# Reading the binder side of a TenpIN toxin interface, one change at a time

The target is a type III toxin-antitoxin system TenpIN family toxin from Actinobacillus.

Target sequence: MLVKILGCDFAIPLHSNIKKGFILGINQETGIKHGLDYLKAICITDKTKYIGDRYYLKERQEFNKINNAQKHIIQEFEKFVKKYIKAVQEQNENILRTNYRNTTLVYYHHLLGITTK
Starting binder: MSPEEVAKQFQEALEEAFENGGDDDEVLVNIPRRVFRAFFGDDDDEDDEIRFFVFSSNGPYQFRFRLVN

This is the structural model for those sequences.
Amino acid sequence: MLVKILGCDFAIPLHSNIKKGFILGINQETGIKHGLDYLKAICITDKTKYIGDRYYLKERQEFNKINNAQKHIIQEFEKFVKKYIKAVQEQNENILRTNYRNTTLVYYHHLLGITTK
Amino acid sequence: MSPEEVAKQFQEALEEAFENGGDDDEVLVNIPRRVFRAFFGDDDDEDDEIRFFVFSSNGPYQFRFRLVN
């Protein structure tokens, strides 16, 4: 199941020190969370069809955690994006500056169906 | 650099990398560090490669950015 917001496939980076996302681990000494960073998702265009059959994940333990949670991650990310869209449409600057600070989603308003004025 | 120019340069780097993908097990996207920082912000890792996971009907798969000068 793809995240199907206007037919866009999203890629989510594996990142250290994430604020919003799917947590894969926490450094017990620092408390720093590592995982999939929903704030930094990018849209993969129709040309991604060239990568689907050739690009199998090599690191099986992290792959298994992500693959086993795939349905949950997709549902959680869709909710995250839908809340972003609502916040932009309502011009809720408090939510945008706190929960969506520095998000890459600002680059995809056209694909998300948001008219910019 | 305007947000529109950042998005354009980033998208062009992605398209070029995927068009030039070979028979390798994963795509390595070469992207200028300046463009990467403009798109993702300055709070990124110092690593030269960042992994991304794509969620598709066939299961998740990954590609990596390689930051170049």

Every structure and effect below was computed from modelled interfaces; none was measured in an experiment.

## Helix 1 and the edge of strand 2

Trial 1 changed phenylalanine 10 to leucine. This helix 1 residue of the binder packed against the target's Ile42. Predicted engagement of the target by the variant persisted unchanged, so the starting design stayed the current lead. Leu10 still packed on Ile42, probably because a smaller apolar side chain is enough there.

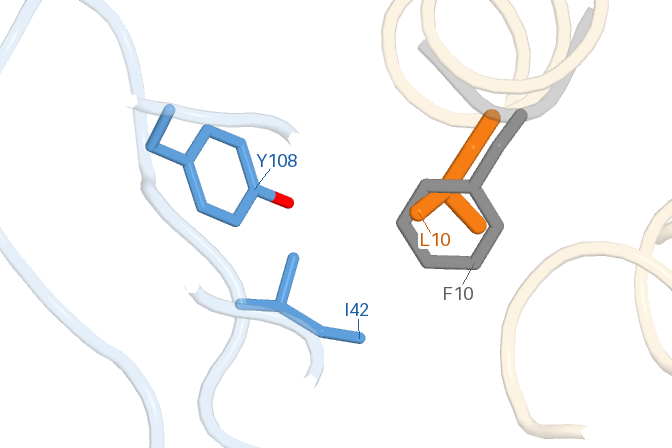
Phenylalanine 10 to leucine, with the old side chain in gray, the new one in orange and the target's Ile42 and Tyr108 in blue. The close-ups each come from a single predicted structure, whose polar contacts are dashed; the text goes by what most predictions agree on, which may be fewer bonds.

Trial 2, again on the starting design, changed phenylalanine 52 to proline. Phe52, in strand 2, lay against the target's Ala11, Ile12, Pro13 and Ile42. Carrying the change, the complex was predicted to be as stable as the current lead, which was kept. Pro52 held on to Pro13 and Ile42 only, while binder Ile50 picked up Pro13 and His15. Those new contacts may have made up for the lost aromatic surface.

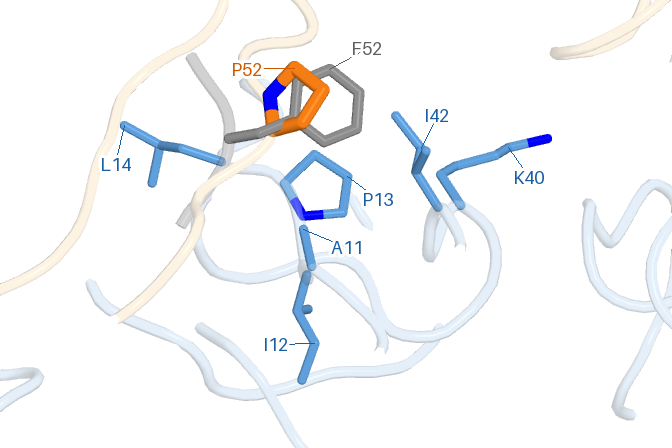
Phenylalanine 52 to proline, near the target's Ala11, Ile12, Pro13, Leu14, Lys40 and Ile42.

## The paired strands in the middle

Trial 3 changed tyrosine 61 to isoleucine. Tyr61, in strand 3, packed on the target's Ile51, Gly52 and Tyr55. Once this variant was considered, binding was expected to increase relative to the starting design, and it became the current lead. Ile61 kept Ile51 and Tyr55 but let go of Gly52. Elsewhere, binder Phe55 and Ser57 gained backbone hydrogen bonds with the target's Val3 and Met1. A compact, purely apolar side chain probably suits this spot better than one carrying a hydroxyl.

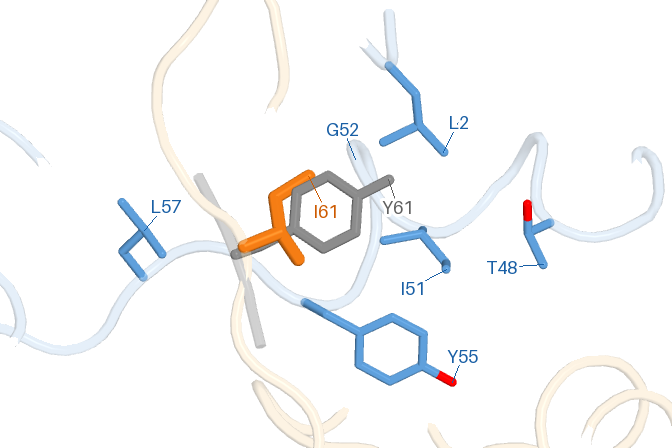
Tyrosine 61 to isoleucine, with the target's Leu2, Thr48, Ile51, Gly52, Tyr55 and Leu57.

Trial 4 changed phenylalanine 53 to isoleucine in that lead. Phe53, in strand 2, shared backbone hydrogen bonds with the target's Ile12 and packed on Leu14, Leu36 and Ile66. With the change made, the interaction was predicted to be strengthened, and this design took over as the current lead. Ile53 kept every one of those contacts, and two contacts elsewhere were lost, so the contacts do not explain the gain.

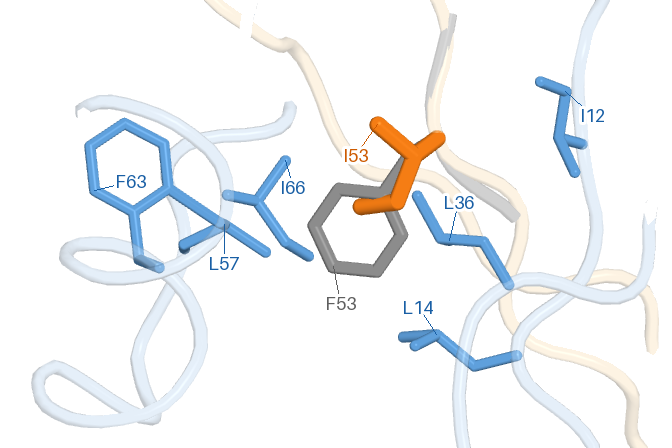
Phenylalanine 53 to isoleucine, with the target's Ile12, Leu14, Leu36, Leu57, Phe63 and Ile66.

Trial 5 changed glutamine 62 to proline. Gln62, in strand 3, only brushed the target's Leu14, Tyr55 and Leu57. After the change, the predicted affinity was far lower, and the current lead stood. Pro62 actually packed more firmly on Tyr55 and Leu57, but neighboring Arg51 lost its backbone hydrogen bonds and its packing with the target's Leu14. Proline has no backbone N-H to offer and is rigid, which probably disturbed the strands.

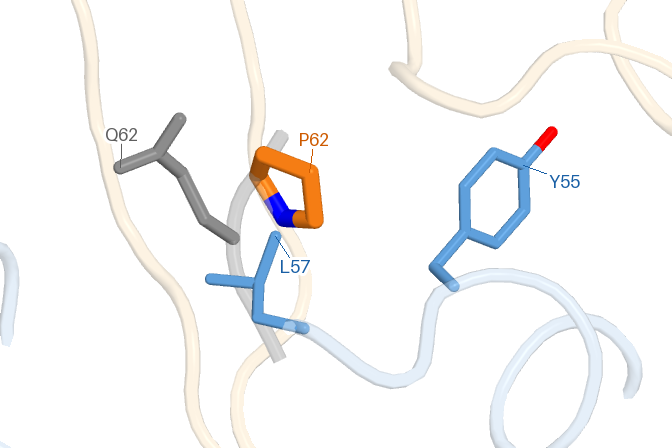
Glutamine 62 to proline, with the old binder laid onto the new pose and the target's Tyr55 and Leu57 shown.

Trial 6 changed arginine 51 to leucine. Arg51, in strand 2, paired through its backbone with the target's Leu14, packed on that residue, and formed a salt bridge with Glu62 of the target. Predicted engagement held level, and the current lead was not replaced. Leu51 kept both Leu14 contacts and added Phe63 of the target, but gave up the salt bridge. The new apolar contact may roughly offset the lost charge pair.

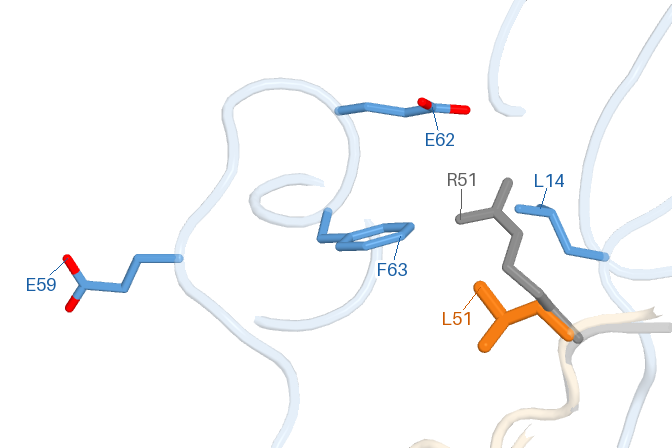
Arginine 51 to leucine, with the target's Leu14, Glu59, Glu62 and Phe63.

## The loop after strand 2 and the middle of helix 1

Trial 7 changed glycine 59 to histidine. Gly59 sat in the loop, in slight contact with the target's Asn67 and Gln70. Carrying histidine, the complex was predicted to be much less stable than the current lead, and the change was dropped. His59 merely grazed Gly52, and the backbone hydrogen bonds from binder Phe55 to Val3 and from Ser56 to Gln70 disappeared. Glycine's small size and flexibility probably matter in this turn.

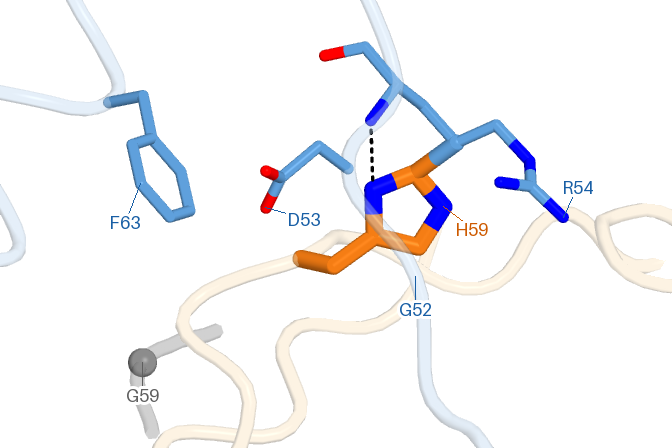
Glycine 59 to histidine, with the old binder laid onto the new pose and the target's Gly52, Asp53, Arg54 and Phe63 shown.

Trial 8 changed phenylalanine 18 to leucine. Phe18, on helix 1, packed on the target's Ile44, Lys47 and Ile51. With this variant, binding was expected to decrease, so the current lead stayed. Leu18 made only faint contact with Ile44, Lys47 and Tyr50, most likely because it is too small to fill the space.

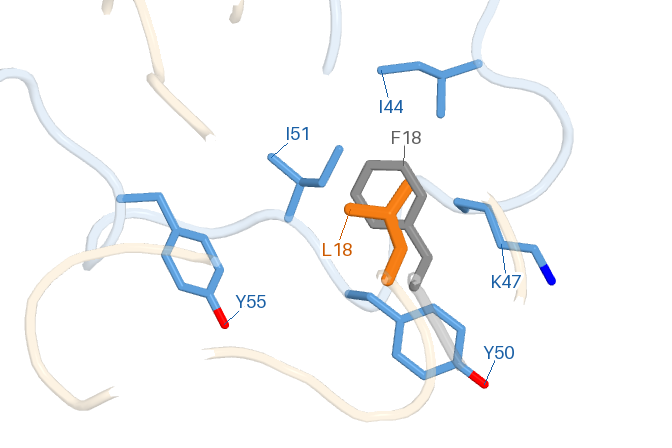
Phenylalanine 18 to leucine, with the target's Ile44, Lys47, Tyr50, Ile51 and Tyr55.

Trial 9 changed serine 56 to proline. Ser56, in the loop, packed on the target's Leu2 and made a hydrogen bond from its backbone to Gln70. With proline there, the interaction was predicted to be severely undermined, and the current lead was retained. The hydrogen bond to Gln70 survived, but the Leu2 packing went, as did the backbone pairing of binder Phe55 with Val3. Proline's rigidity is a likely culprit.

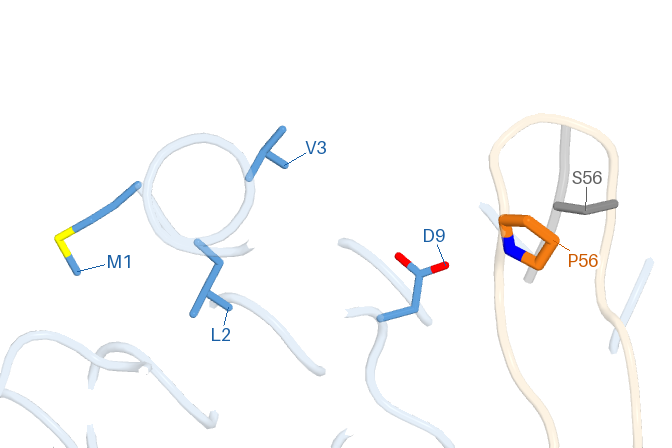
Serine 56 to proline, with the target's Met1, Leu2, Val3 and Asp9.

Trial 10 returned to position 18, changing phenylalanine to valine. The starting contacts were again Ile44, Lys47 and Ile51. The predicted affinity was lower, and the current lead held. Val18 packed on Tyr50 and Ile51 but lost Ile44 and Lys47, which again fits a side chain that is too short.

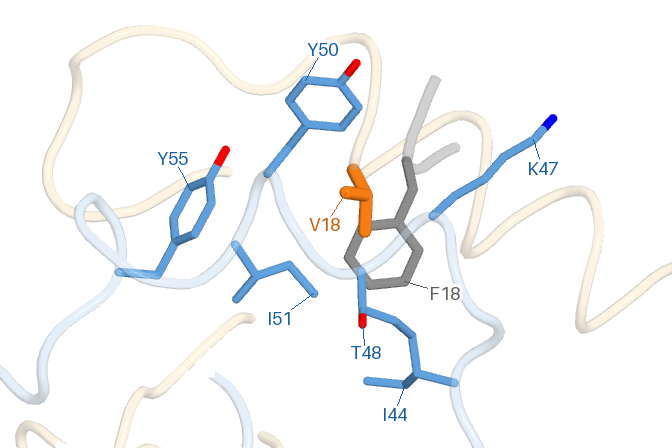
Phenylalanine 18 to valine, with the target's Ile44, Lys47, Thr48, Tyr50, Ile51 and Tyr55.

Trial 11 changed glutamate 19 to phenylalanine. In the current lead, Glu19 of helix 1 had no steady contact with the target. Predicted engagement waned, and the change was not kept. Phe19 hardly met Lys49, while binder Phe40 lost its backbone hydrogen bond to Lys40. A large apolar side chain with little to cover it is a plausible cost.

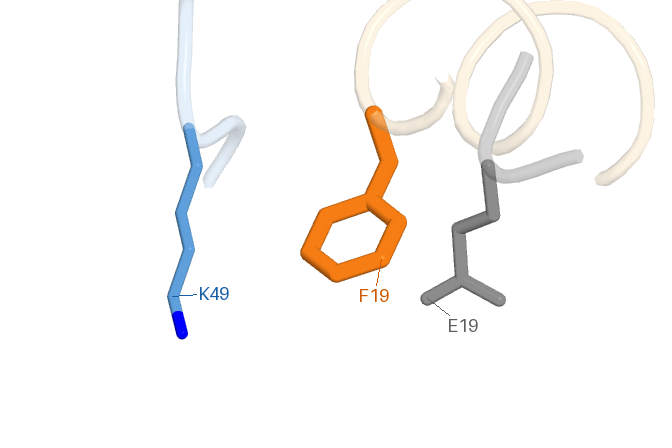
Glutamate 19 to phenylalanine, with the old binder laid onto the new pose and the target's Lys49 shown.

## Helix 2 and the loop again

Trial 12 changed phenylalanine 39 to tyrosine. Phe39, on helix 2, packed on the target's Ile42, Thr104, Tyr107 and Tyr108. The complex was predicted to be less stable than the current lead, which remained in place. Tyr39 kept the first three contacts and gained a hydrogen bond to Tyr108. The added hydroxyl may still cost more than it returns in a largely apolar setting.

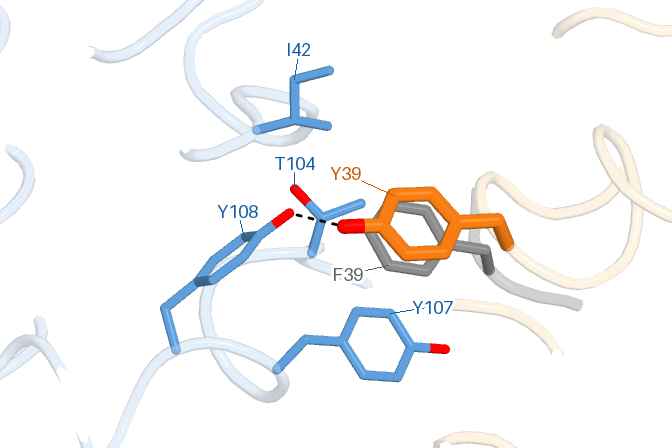
Phenylalanine 39 to tyrosine, with the target's Ile42, Thr104, Tyr107 and Tyr108.

Trial 13 changed serine 56 to phenylalanine, at the loop position that touched Leu2 and Gln70. Binding was expected to drop far below the current lead, so the serine stayed. Phe56 packed on Leu2 and Ile51, but its backbone hydrogen bond to Gln70 was gone and the whole binder shifted on the target. The bulk of the ring probably forced that move.

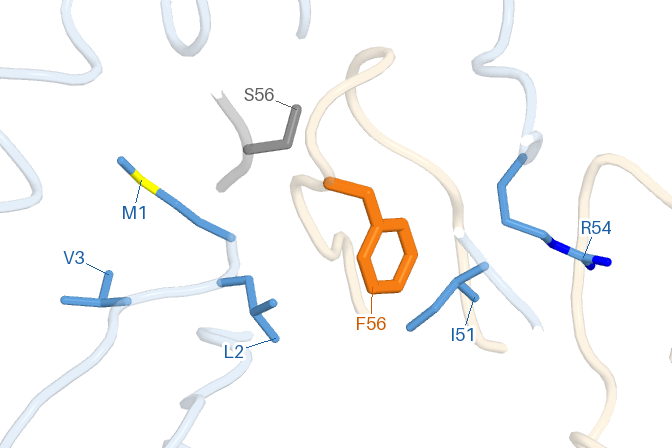
Serine 56 to phenylalanine, with the target's Met1, Leu2, Val3, Ile51 and Arg54.

## The first turns of helix 1

Trial 14 changed glutamine 11 to tryptophan. Gln11 was only loosely in touch with the target's Cys43 and Tyr108. The interaction was predicted to be undermined, and the current lead carried on. Trp11 packed on Cys43, Ile44 and Lys47, yet binder Phe18 and Phe63 both lost their packing on Ile44. The large ring may have crowded them out.

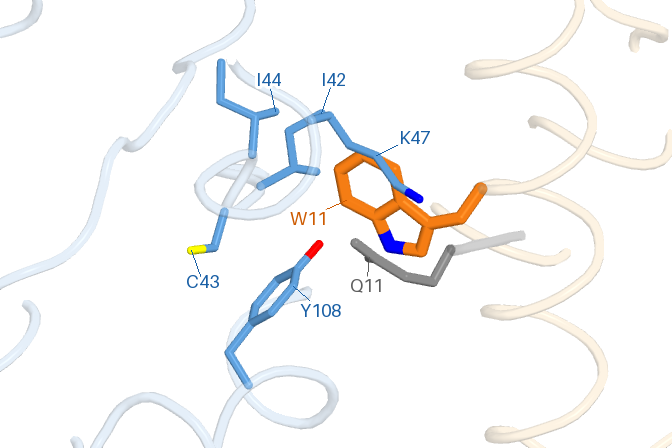
Glutamine 11 to tryptophan, with the target's Ile42, Cys43, Ile44, Lys47 and Tyr108.

Trial 15 tried glutamate at the same position, replacing the same loosely placed glutamine 11. The predicted affinity was higher, and this design became the current lead. Glu11 formed a salt bridge with the target's Lys47, and opposite charges are the natural explanation.

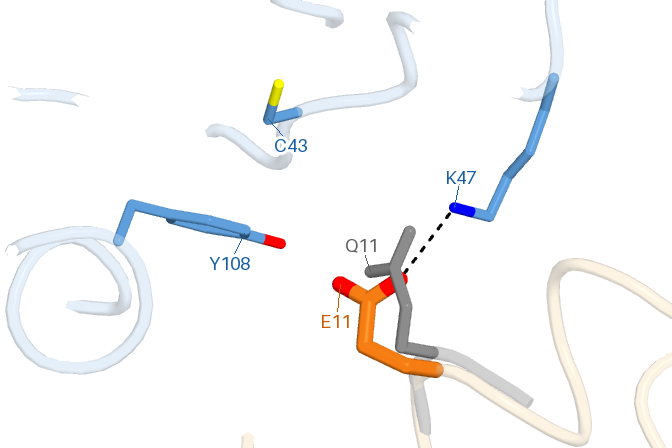
Glutamine 11 to glutamate, with the target's Cys43, Lys47 and Tyr108.

Trial 16 changed proline 3 to arginine. Pro3, near the start of helix 1, made slight contact with the target's Tyr107. Predicted engagement waned sharply, and the change was rejected. Arg3 packed on Val106 and Tyr107, while binder Gln62, far along the chain, lost its backbone pairing with Tyr55. The local contacts do not explain so large a loss.

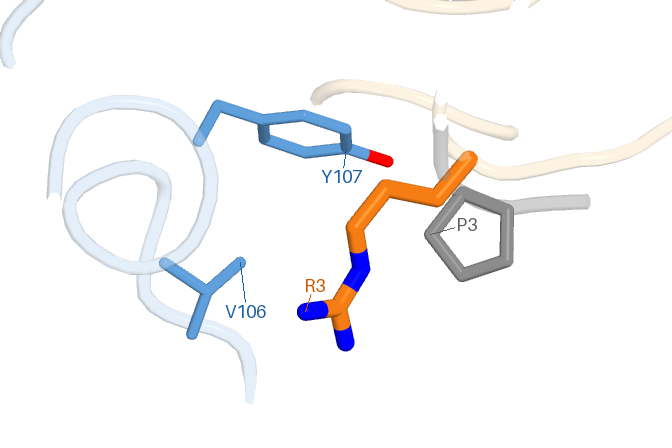
Proline 3 to arginine, with the target's Val106 and Tyr107.

The overall best is therefore the design from trial 15, carrying isoleucine 61, isoleucine 53 and glutamate 11. It is predicted to bind far better than the starting design.

Final binder: MSPEEVAKQFEEALEEAFENGGDDDEVLVNIPRRVFRAFFGDDDDEDDEIRFIVFSSNGPIQFRFRLVN

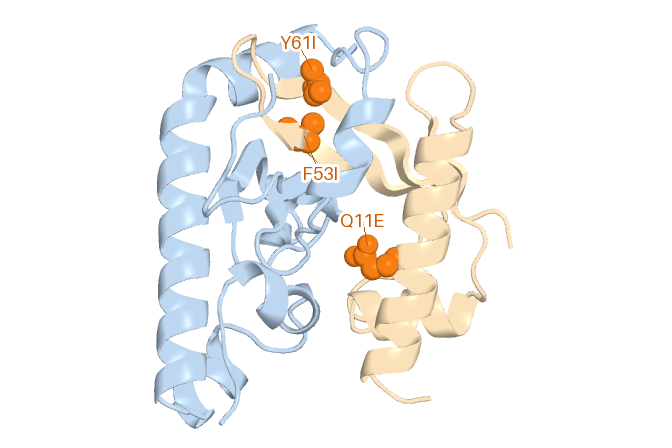
The whole final complex, with the target in pale blue, the binder in pale orange and the side chains that differ from the start as orange spheres.

## What this target wants from a binder

The predictions favor an apolar core with charge placed at its rim. On helix 1, position 18 favors phenylalanine, since both leucine and valine lost ground against the Ile44, Lys47 and Ile51 surface. Position 39 on helix 2 also favors phenylalanine over tyrosine. Position 10 seems to need only something apolar, as leucine did as well as phenylalanine.

In the strands, isoleucine is favored over the original aromatics at 53 and 61, though the reason at 53 is unclear. Position 51 accepted arginine or leucine equally, and position 52 tolerated proline.

For charge, glutamate at 11 is favored because it can reach Lys47; bulky tryptophan there was not. Glutamate 19 is better left alone than swapped for phenylalanine.

The predictions warn most strongly about the backbone-sensitive spots: proline at 62, proline or phenylalanine at 56, and histidine at 59. Proline 3 also looks worth keeping, for reasons the contacts do not show. A recurring lesson is that new contacts at the changed residue did not guarantee a better prediction when contacts elsewhere were lost.